# Shaping a minibinder against GldH

A phenylalanine in a loop of GldH, a gliding motility lipoprotein from Flavobacteriales, offers its ring to the strands of a 91-residue minibinder. Every structure and binding outcome described here comes from computation rather than measurement.

Target sequence: MRNHLCKVLFTICFTIIVGCNSSDFYYLEFKNVNDGWEKDESLKFNFLPKNSQSKLKVLIRNDKAYPFSNIYLISRIKFEDKLLTDTLNINFEDEGIDIFKTNSLSVKNYSFILKDNINFGQDSVSVELKHAIRPANSSTPIQSLKGIISVGLLAE

Starting binder: NDDGSPDGRAVLYAKIRKALEEAEADAESEGPFFDIKTASGKKFALFIAQAKDGSVKVHVNNLNTKEPSKLFVADKASDEFIEIIMKEMLQ

The two are predicted to dock like this:
Amino acid sequence: MRNHLCKVLFTICFTIIVGCNSSDFYYLEFKNVNDGWEKDESLKFNFLPKNSQSKLKVLIRNDKAYPFSNIYLISRIKFEDKLLTDTLNINFEDEGIDIFKTNSLSVKNYSFILKDNINFGQDSVSVELKHAIRPANSSTPIQSLKGIISVGLLAE
Amino acid sequence: NDDGSPDGRAVLYAKIRKALEEAEADAESEGPFFDIKTASGKKFALFIAQAKDGSVKVHVNNLNTKEPSKLFVADKASDEFIEIIMKEMLQ
């Protein structure tokens, strides 16, 4: 075939890779925090694992009122007799492959990988997400974080 | 997958866009996300997906309440499936 067919195939492949989102998720839930995400408000998710190798993603919907370029999260994942605790600094301006974001005029949607290739076993998994107000050098804690619309957990 | 495209995510996306327009909803969408304000002023968020077996999924989050979100699954993006999704938002 001629060179213009190769360019067409490249363009199609690039468009498919950038614009395509195929997901065999077995769990998705969102918690609405559009009236403020309180410092002590733990968003709780429970699911039954369906895969021997799971991936967890956090989905975040922001509006224009969100004042920061990032969010700090504390995650606690309990499954079987294990507890995983992580502190995450998620930068909304990062262009990593694990971040899916939109440039909608009023709402921005982000996706971040929380865990990859994890075997949760066969029992129920409990995940809790809290926002972390600020690093220890902050003089004023944020009691009610504004500008987050909803926070989702996706398992696949 | 070969070209079963009428029931793919692109078809799902296009049918939802058309249905929202016909219902005079104010909607913004990109990738798998829809952010919707209905004519009555109620707000919804959708997340759409297609599994490798060709089945389609639409997650509907009602932003006006604290009630649990809902997941709808079908073999394909049929007009009947779109009607179910739209009824959830426009009732």

That ring is target F25, and binder F47, A49, K57 and L71 gather around it. Nearby, binder residues 61 to 66 form hydrogen bonds around target N32. Each round mutates the binder and compares it with the reference, the best design so far.

## Round 1

What does reversing a loop charge with E30K do?

Prediction: The mutation is predicted to be neutral. The glutamate only grazes target F100 and T102 to S104, and the lysine only grazes F100, so little seems to depend on either in this pose.

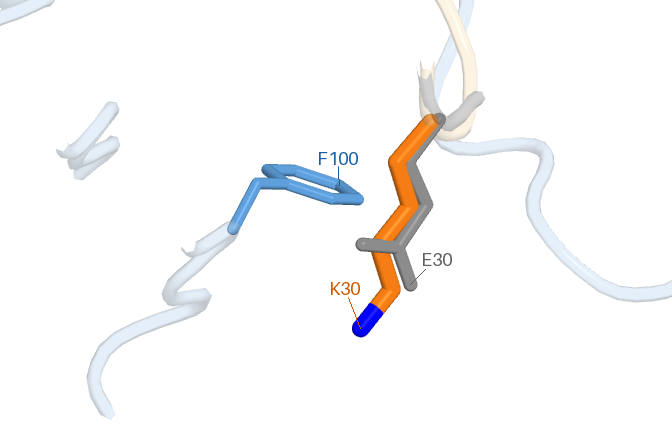
E30K beside target F100, with the old side chain gray, the new one orange and target residues blue. Throughout, dashed lines are the polar contacts of just the one model drawn; the description keeps to bonds found in a majority of the models.

## Round 2

Does R9A, in the first helix, change binding?

Prediction: Binding is predicted to stay about the same. Alanine gives up the arginine's hydrogen bond to the target G19 backbone and its packing on N21. The binder shifts and finds contacts elsewhere, which may compensate.

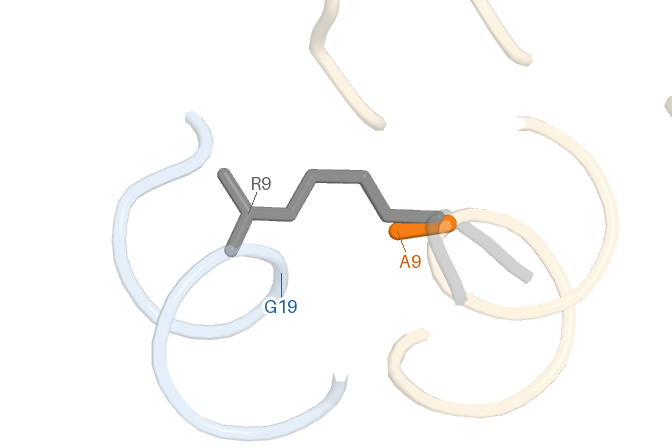
R9A near target G19.

## Round 3

How does A51M+T65L fare?

Prediction: The pair is predicted to weaken binding greatly. On the second strand, methionine packs against target F25 to L28, whereas alanine only brushed S23 and D24. Loop residue 65 loses its backbone hydrogen bond to target N32, and the shifted binder loses the salt bridge from its D35 to target R61. Either mutation could be responsible.

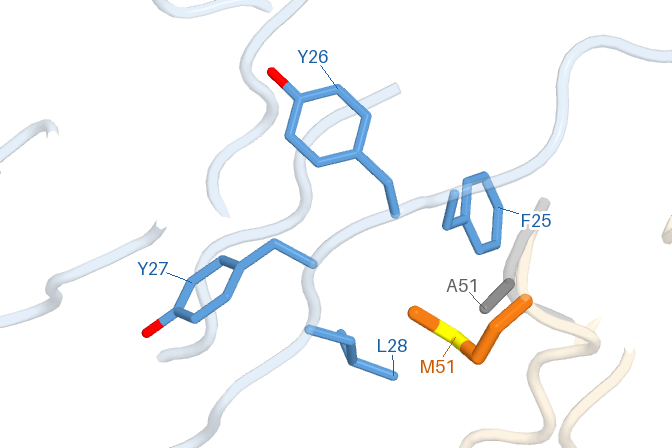
A51M with target F25, Y26, Y27 and L28.

## Round 4

What follows from L46I+N61D?

Prediction: This design is predicted to bind far more weakly, and it has no reliable pose. Binder L46 has no lasting target contact, while N61, on the third strand, hydrogen-bonds to target N32. Aspartate adds charge and cannot donate a side-chain hydrogen bond, making N61D a plausible but unproven cause.

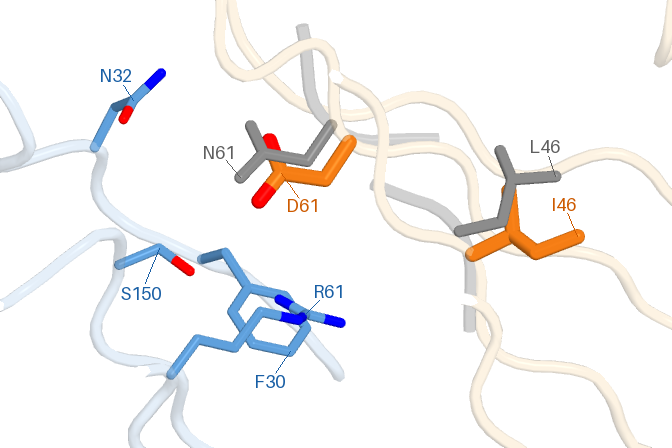
L46I+N61D with target F30, N32, R61 and S150.

## Round 5

What is the effect of R17E+A51I?

Prediction: The combination is predicted to be beneficial and becomes the reference. Helix position 17 stays off the target, while isoleucine 51 turns a glancing contact into packing on target D24. As the pose shifts, binder F33 trades target F100 for F30. The branched side chain may fill a gap, though the mutations are not tested separately.

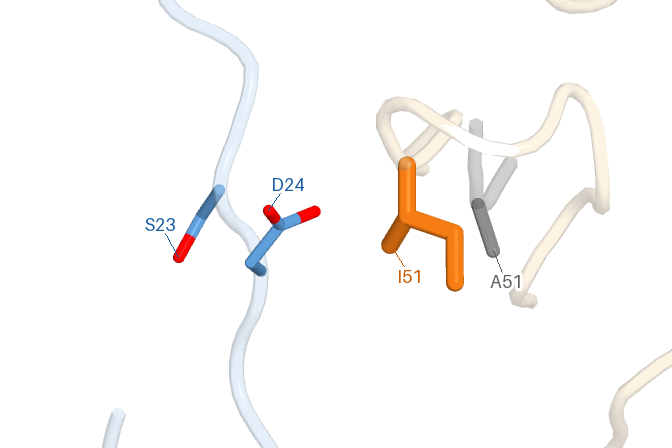
A51I beside target S23 and D24.

## Round 6

What happens with K66W, in the loop after the third strand?

Prediction: Tryptophan is predicted to diminish binding sharply, leaving no dependable pose. The lysine hydrogen-bonds to the target N32 backbone and forms a salt bridge with target D35. A bulky, uncharged ring probably cannot replace that flexible, positive side chain.

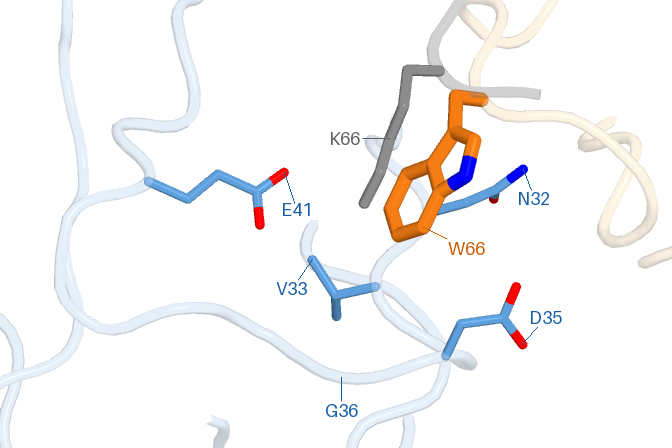
K66W among target N32, V33, D35, G36 and E41.

## Round 7

How does E28A+F47W affect binding?

Prediction: Together they are predicted to weaken it. Alanine drops loop residue E28's packing and hydrogen bonds along target S104 to S106. On the second strand, tryptophan keeps target L28 and reaches L59, F100 and L154, but loses the phenylalanine's contact with F25. Either loss could contribute.

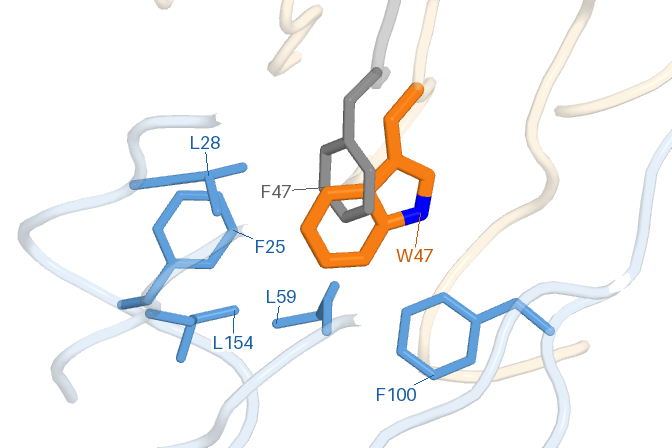
F47W with target F25, L28, L59, F100 and L154.

## Round 8

What does E28R do by itself?

Prediction: Arginine is predicted to be deleterious. It still lies against target L105 but lacks the glutamate's hydrogen bonds to S106 and the L105 backbone. Those bonds appear useful in this pose, which may also bear on round 7.

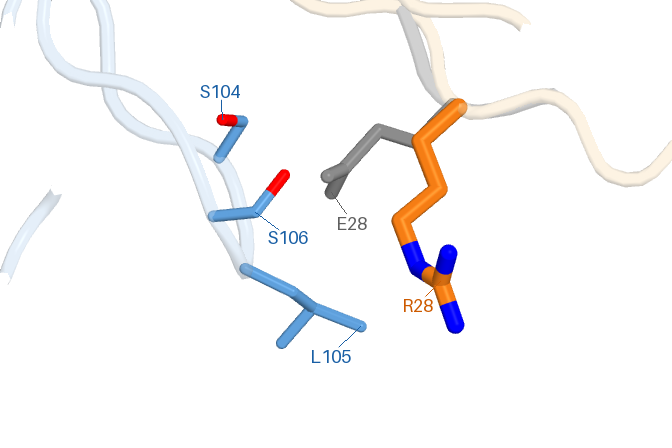
E28R beside target S104, L105 and S106.

## Round 9

Where does E30G+N61D lead?

Prediction: The variant is predicted to bind much more weakly, and no convincing pose emerges. Glycine removes a side chain that now rests on target T102 to S104, and aspartate again replaces the hydrogen-bond partner of target N32. Recurrence strengthens the suspicion against N61D without isolating it.

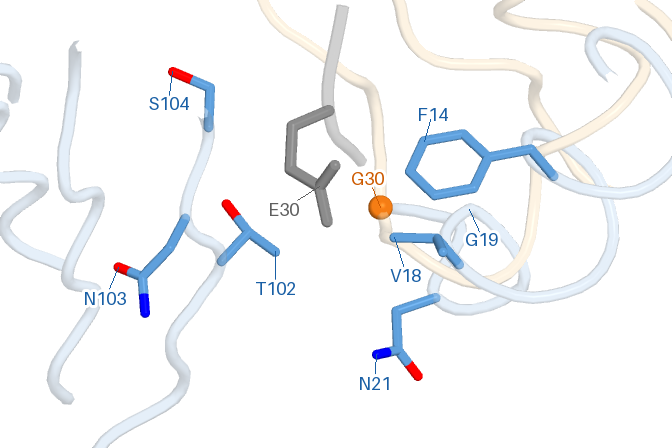
E30G laid onto the earlier pose, near target residues including T102, N103 and S104.

## Round 10

What comes of K57Y on the third strand?

Prediction: Tyrosine is predicted to be strongly deleterious, with no trustworthy pose. Binder K57 both lies against target F25 and hydrogen-bonds to its backbone. A slender chain with an amine tip can do both jobs, while a rigid ring likely cannot.

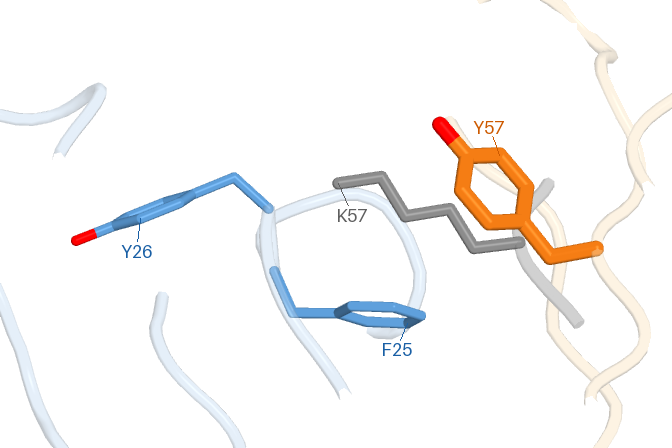
K57Y beside target F25 and Y26.

## Round 11

What does P32Q change on the first strand?

Prediction: Glutamine is predicted to boost binding, and this design becomes the reference. It packs on target K101, where the proline had no persistent contact in the outgoing reference. The pose shifts: binder D26 forms a salt bridge with target K101, binder E30 forms one with target K57, and binder E28 loses its hydrogen bonds. Removing proline's backbone constraint may allow this rearrangement.

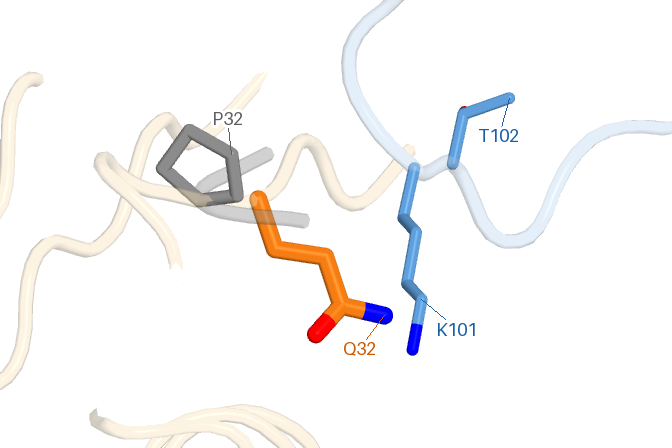
P32Q with target K101 and T102.

## Round 12

Does G4D, near the binder's N terminus, matter?

Prediction: Binding is predicted to be essentially unchanged. Neither glycine nor aspartate holds a target contact from this loop, so the added charge probably faces solvent.

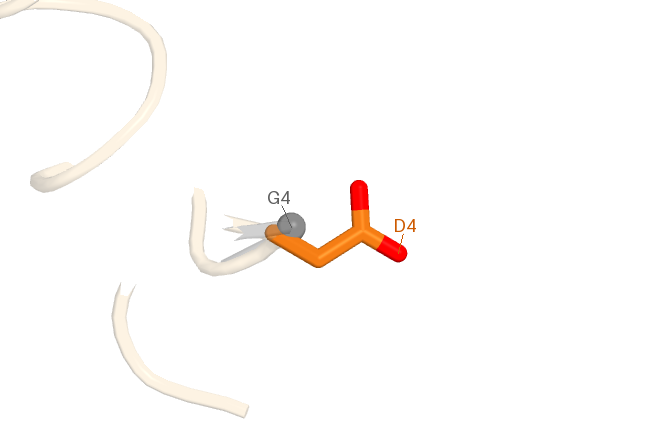
G4D, with no target residue close enough to draw.

## Round 13

What is the result of D26S?

Prediction: This loop mutation is predicted to be neutral. Serine merely skims target K101, giving up the aspartate's packing and salt bridge. That bridge therefore seems unlikely to explain the gain in round 11.

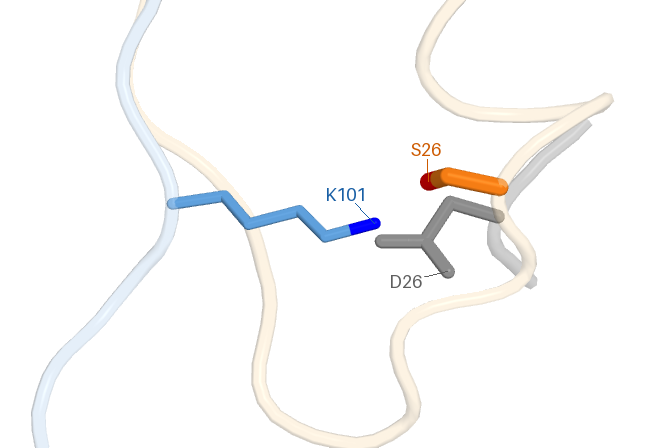
D26S beside target K101.

## Round 14

How does Q32Y+F34L on the first strand compare?

Prediction: The pair is predicted to bind about as tightly as the reference. Tyrosine keeps the contact with target K101 and adds T102, while leucine rests on target N103 as phenylalanine did. New backbone hydrogen bonds to target I99, K101 and T102 bring no net gain, and the reference stays.

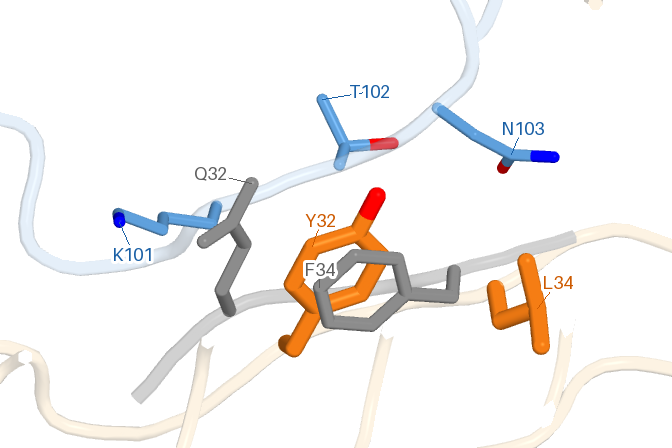
Q32Y+F34L along target K101, T102 and N103.

## Round 15

What does E30H do in this loop?

Prediction: Histidine is predicted to weaken binding markedly. It packs on target I99, replacing a glutamate that forms a salt bridge with target K57 and a backbone hydrogen bond to S23. The binder shifts, and its D26 and Q32 leave target K101. Since E30K is neutral in round 1, this sensitivity may belong to the newer pose.

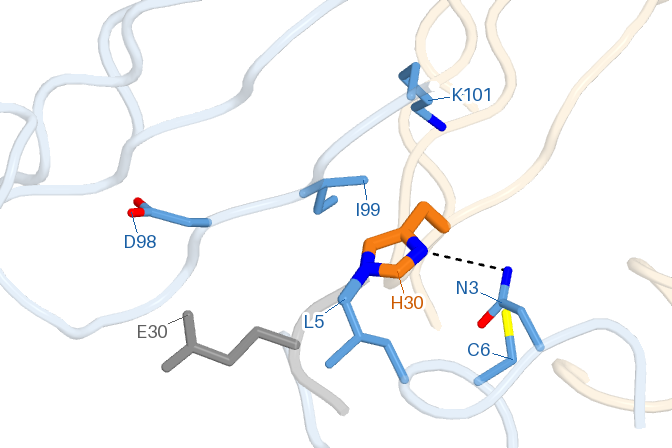
E30H with target residues including D98, I99 and K101.

## Round 16

What happens when H59S shortens a third-strand side chain?

Prediction: The design is predicted to bind more tightly and becomes the reference. Serine keeps the contact with target F30 but loses histidine's packing and hydrogen bond at target L28. Elsewhere, binder F33 gains target L59, and binder P68 settles on target E29 and K31. The smaller residue may let these surfaces fit together better.

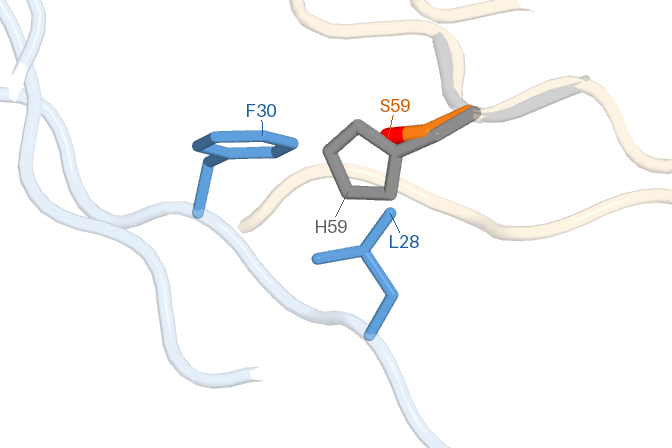
H59S beside target L28 and F30.

## Round 17

What does D26Y+A45D bring?

Prediction: These mutations are predicted to diminish binding. On the second strand, aspartate 45 forms a salt bridge with target R61, which alanine hardly reached. Tyrosine 26 loses target K101, and the shifted binder also loses the Q32 contact there and the E30 bridge to target K57. Because D26S is tolerated, losing aspartate 26 alone seems an insufficient explanation.

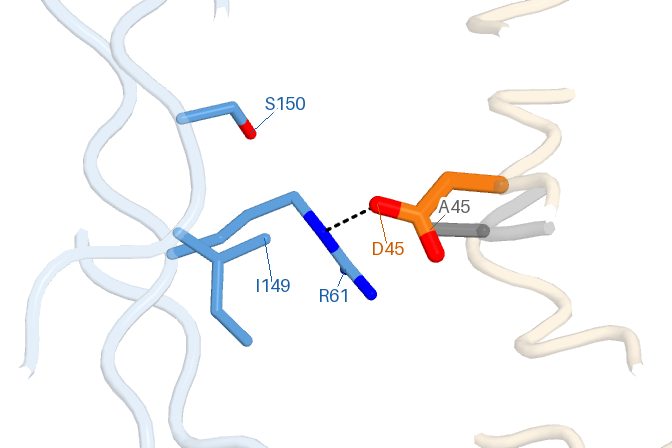
A45D with target R61, I149 and S150.

## Round 18

How does E28K fare?

Prediction: Lysine is predicted to be neutral, so the reference stays. It touches target C20, while the glutamate by now has no stable contact. Unlike in round 8, there are no hydrogen bonds to lose, which may explain the tolerance.

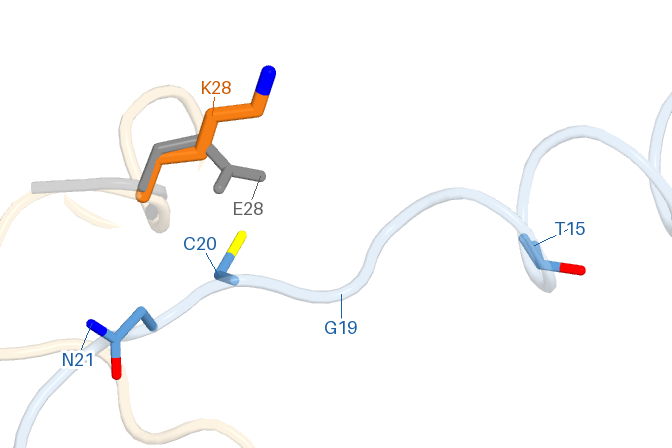
E28K near target T15, G19, C20 and N21.

## The resulting design

The best design carries R17E+P32Q+A51I+H59S. It is predicted to bind far more tightly than the starting binder, with a confidently modelled interface.

Final binder: NDDGSPDGRAVLYAKIEKALEEAEADAESEGQFFDIKTASGKKFALFIAQIKDGSVKVSVNNLNTKEPSKLFVADKASDEFIEIIMKEMLQ

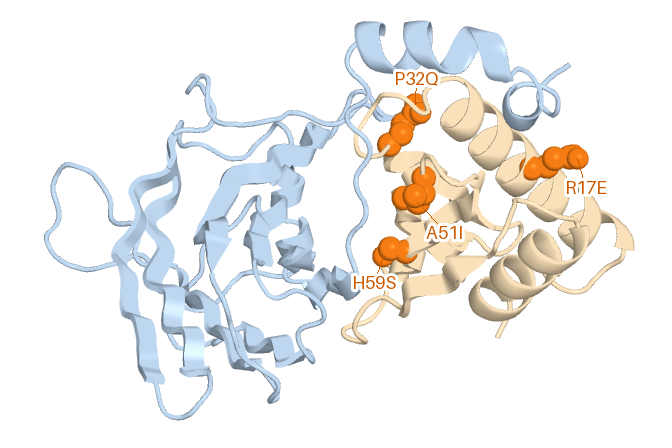
The final complex, with the target pale blue, the binder pale orange and side chains that differ from the start as orange spheres.

## What GldH wants from a binder

The predictions favor a nonpolar core with precise polar contacts around it. Binder F47, A49 and L71 cover target F25, while binder F33 packs on target F30, L59 and F100. Lysine suits position 57, where it also grips the target F25 backbone and pairs with target D24.

Around target N32, the predictions favor keeping binder N61 and K66, the latter paired with target D35. In the final pose, binder E30 pairs with target K57, and binder D35 with target R61.

They also favor a small serine at binder position 59 and glutamine over proline at 32, where tyrosine is tolerated alongside F34L. Isoleucine at 51 is supported only together with R17E. Binder positions 4, 9, 26 and, in the final pose, 28 each accept the single substitution tried in a neutral round.

The clearest things to avoid in the binder are K57Y, K66W and, in the later pose, E30H. N61D is suspect, and A51M, T65L, F47W, D26Y and A45D appear only in pairs predicted to weaken binding. Added contacts alone are a poor guide to predicted strength on this target.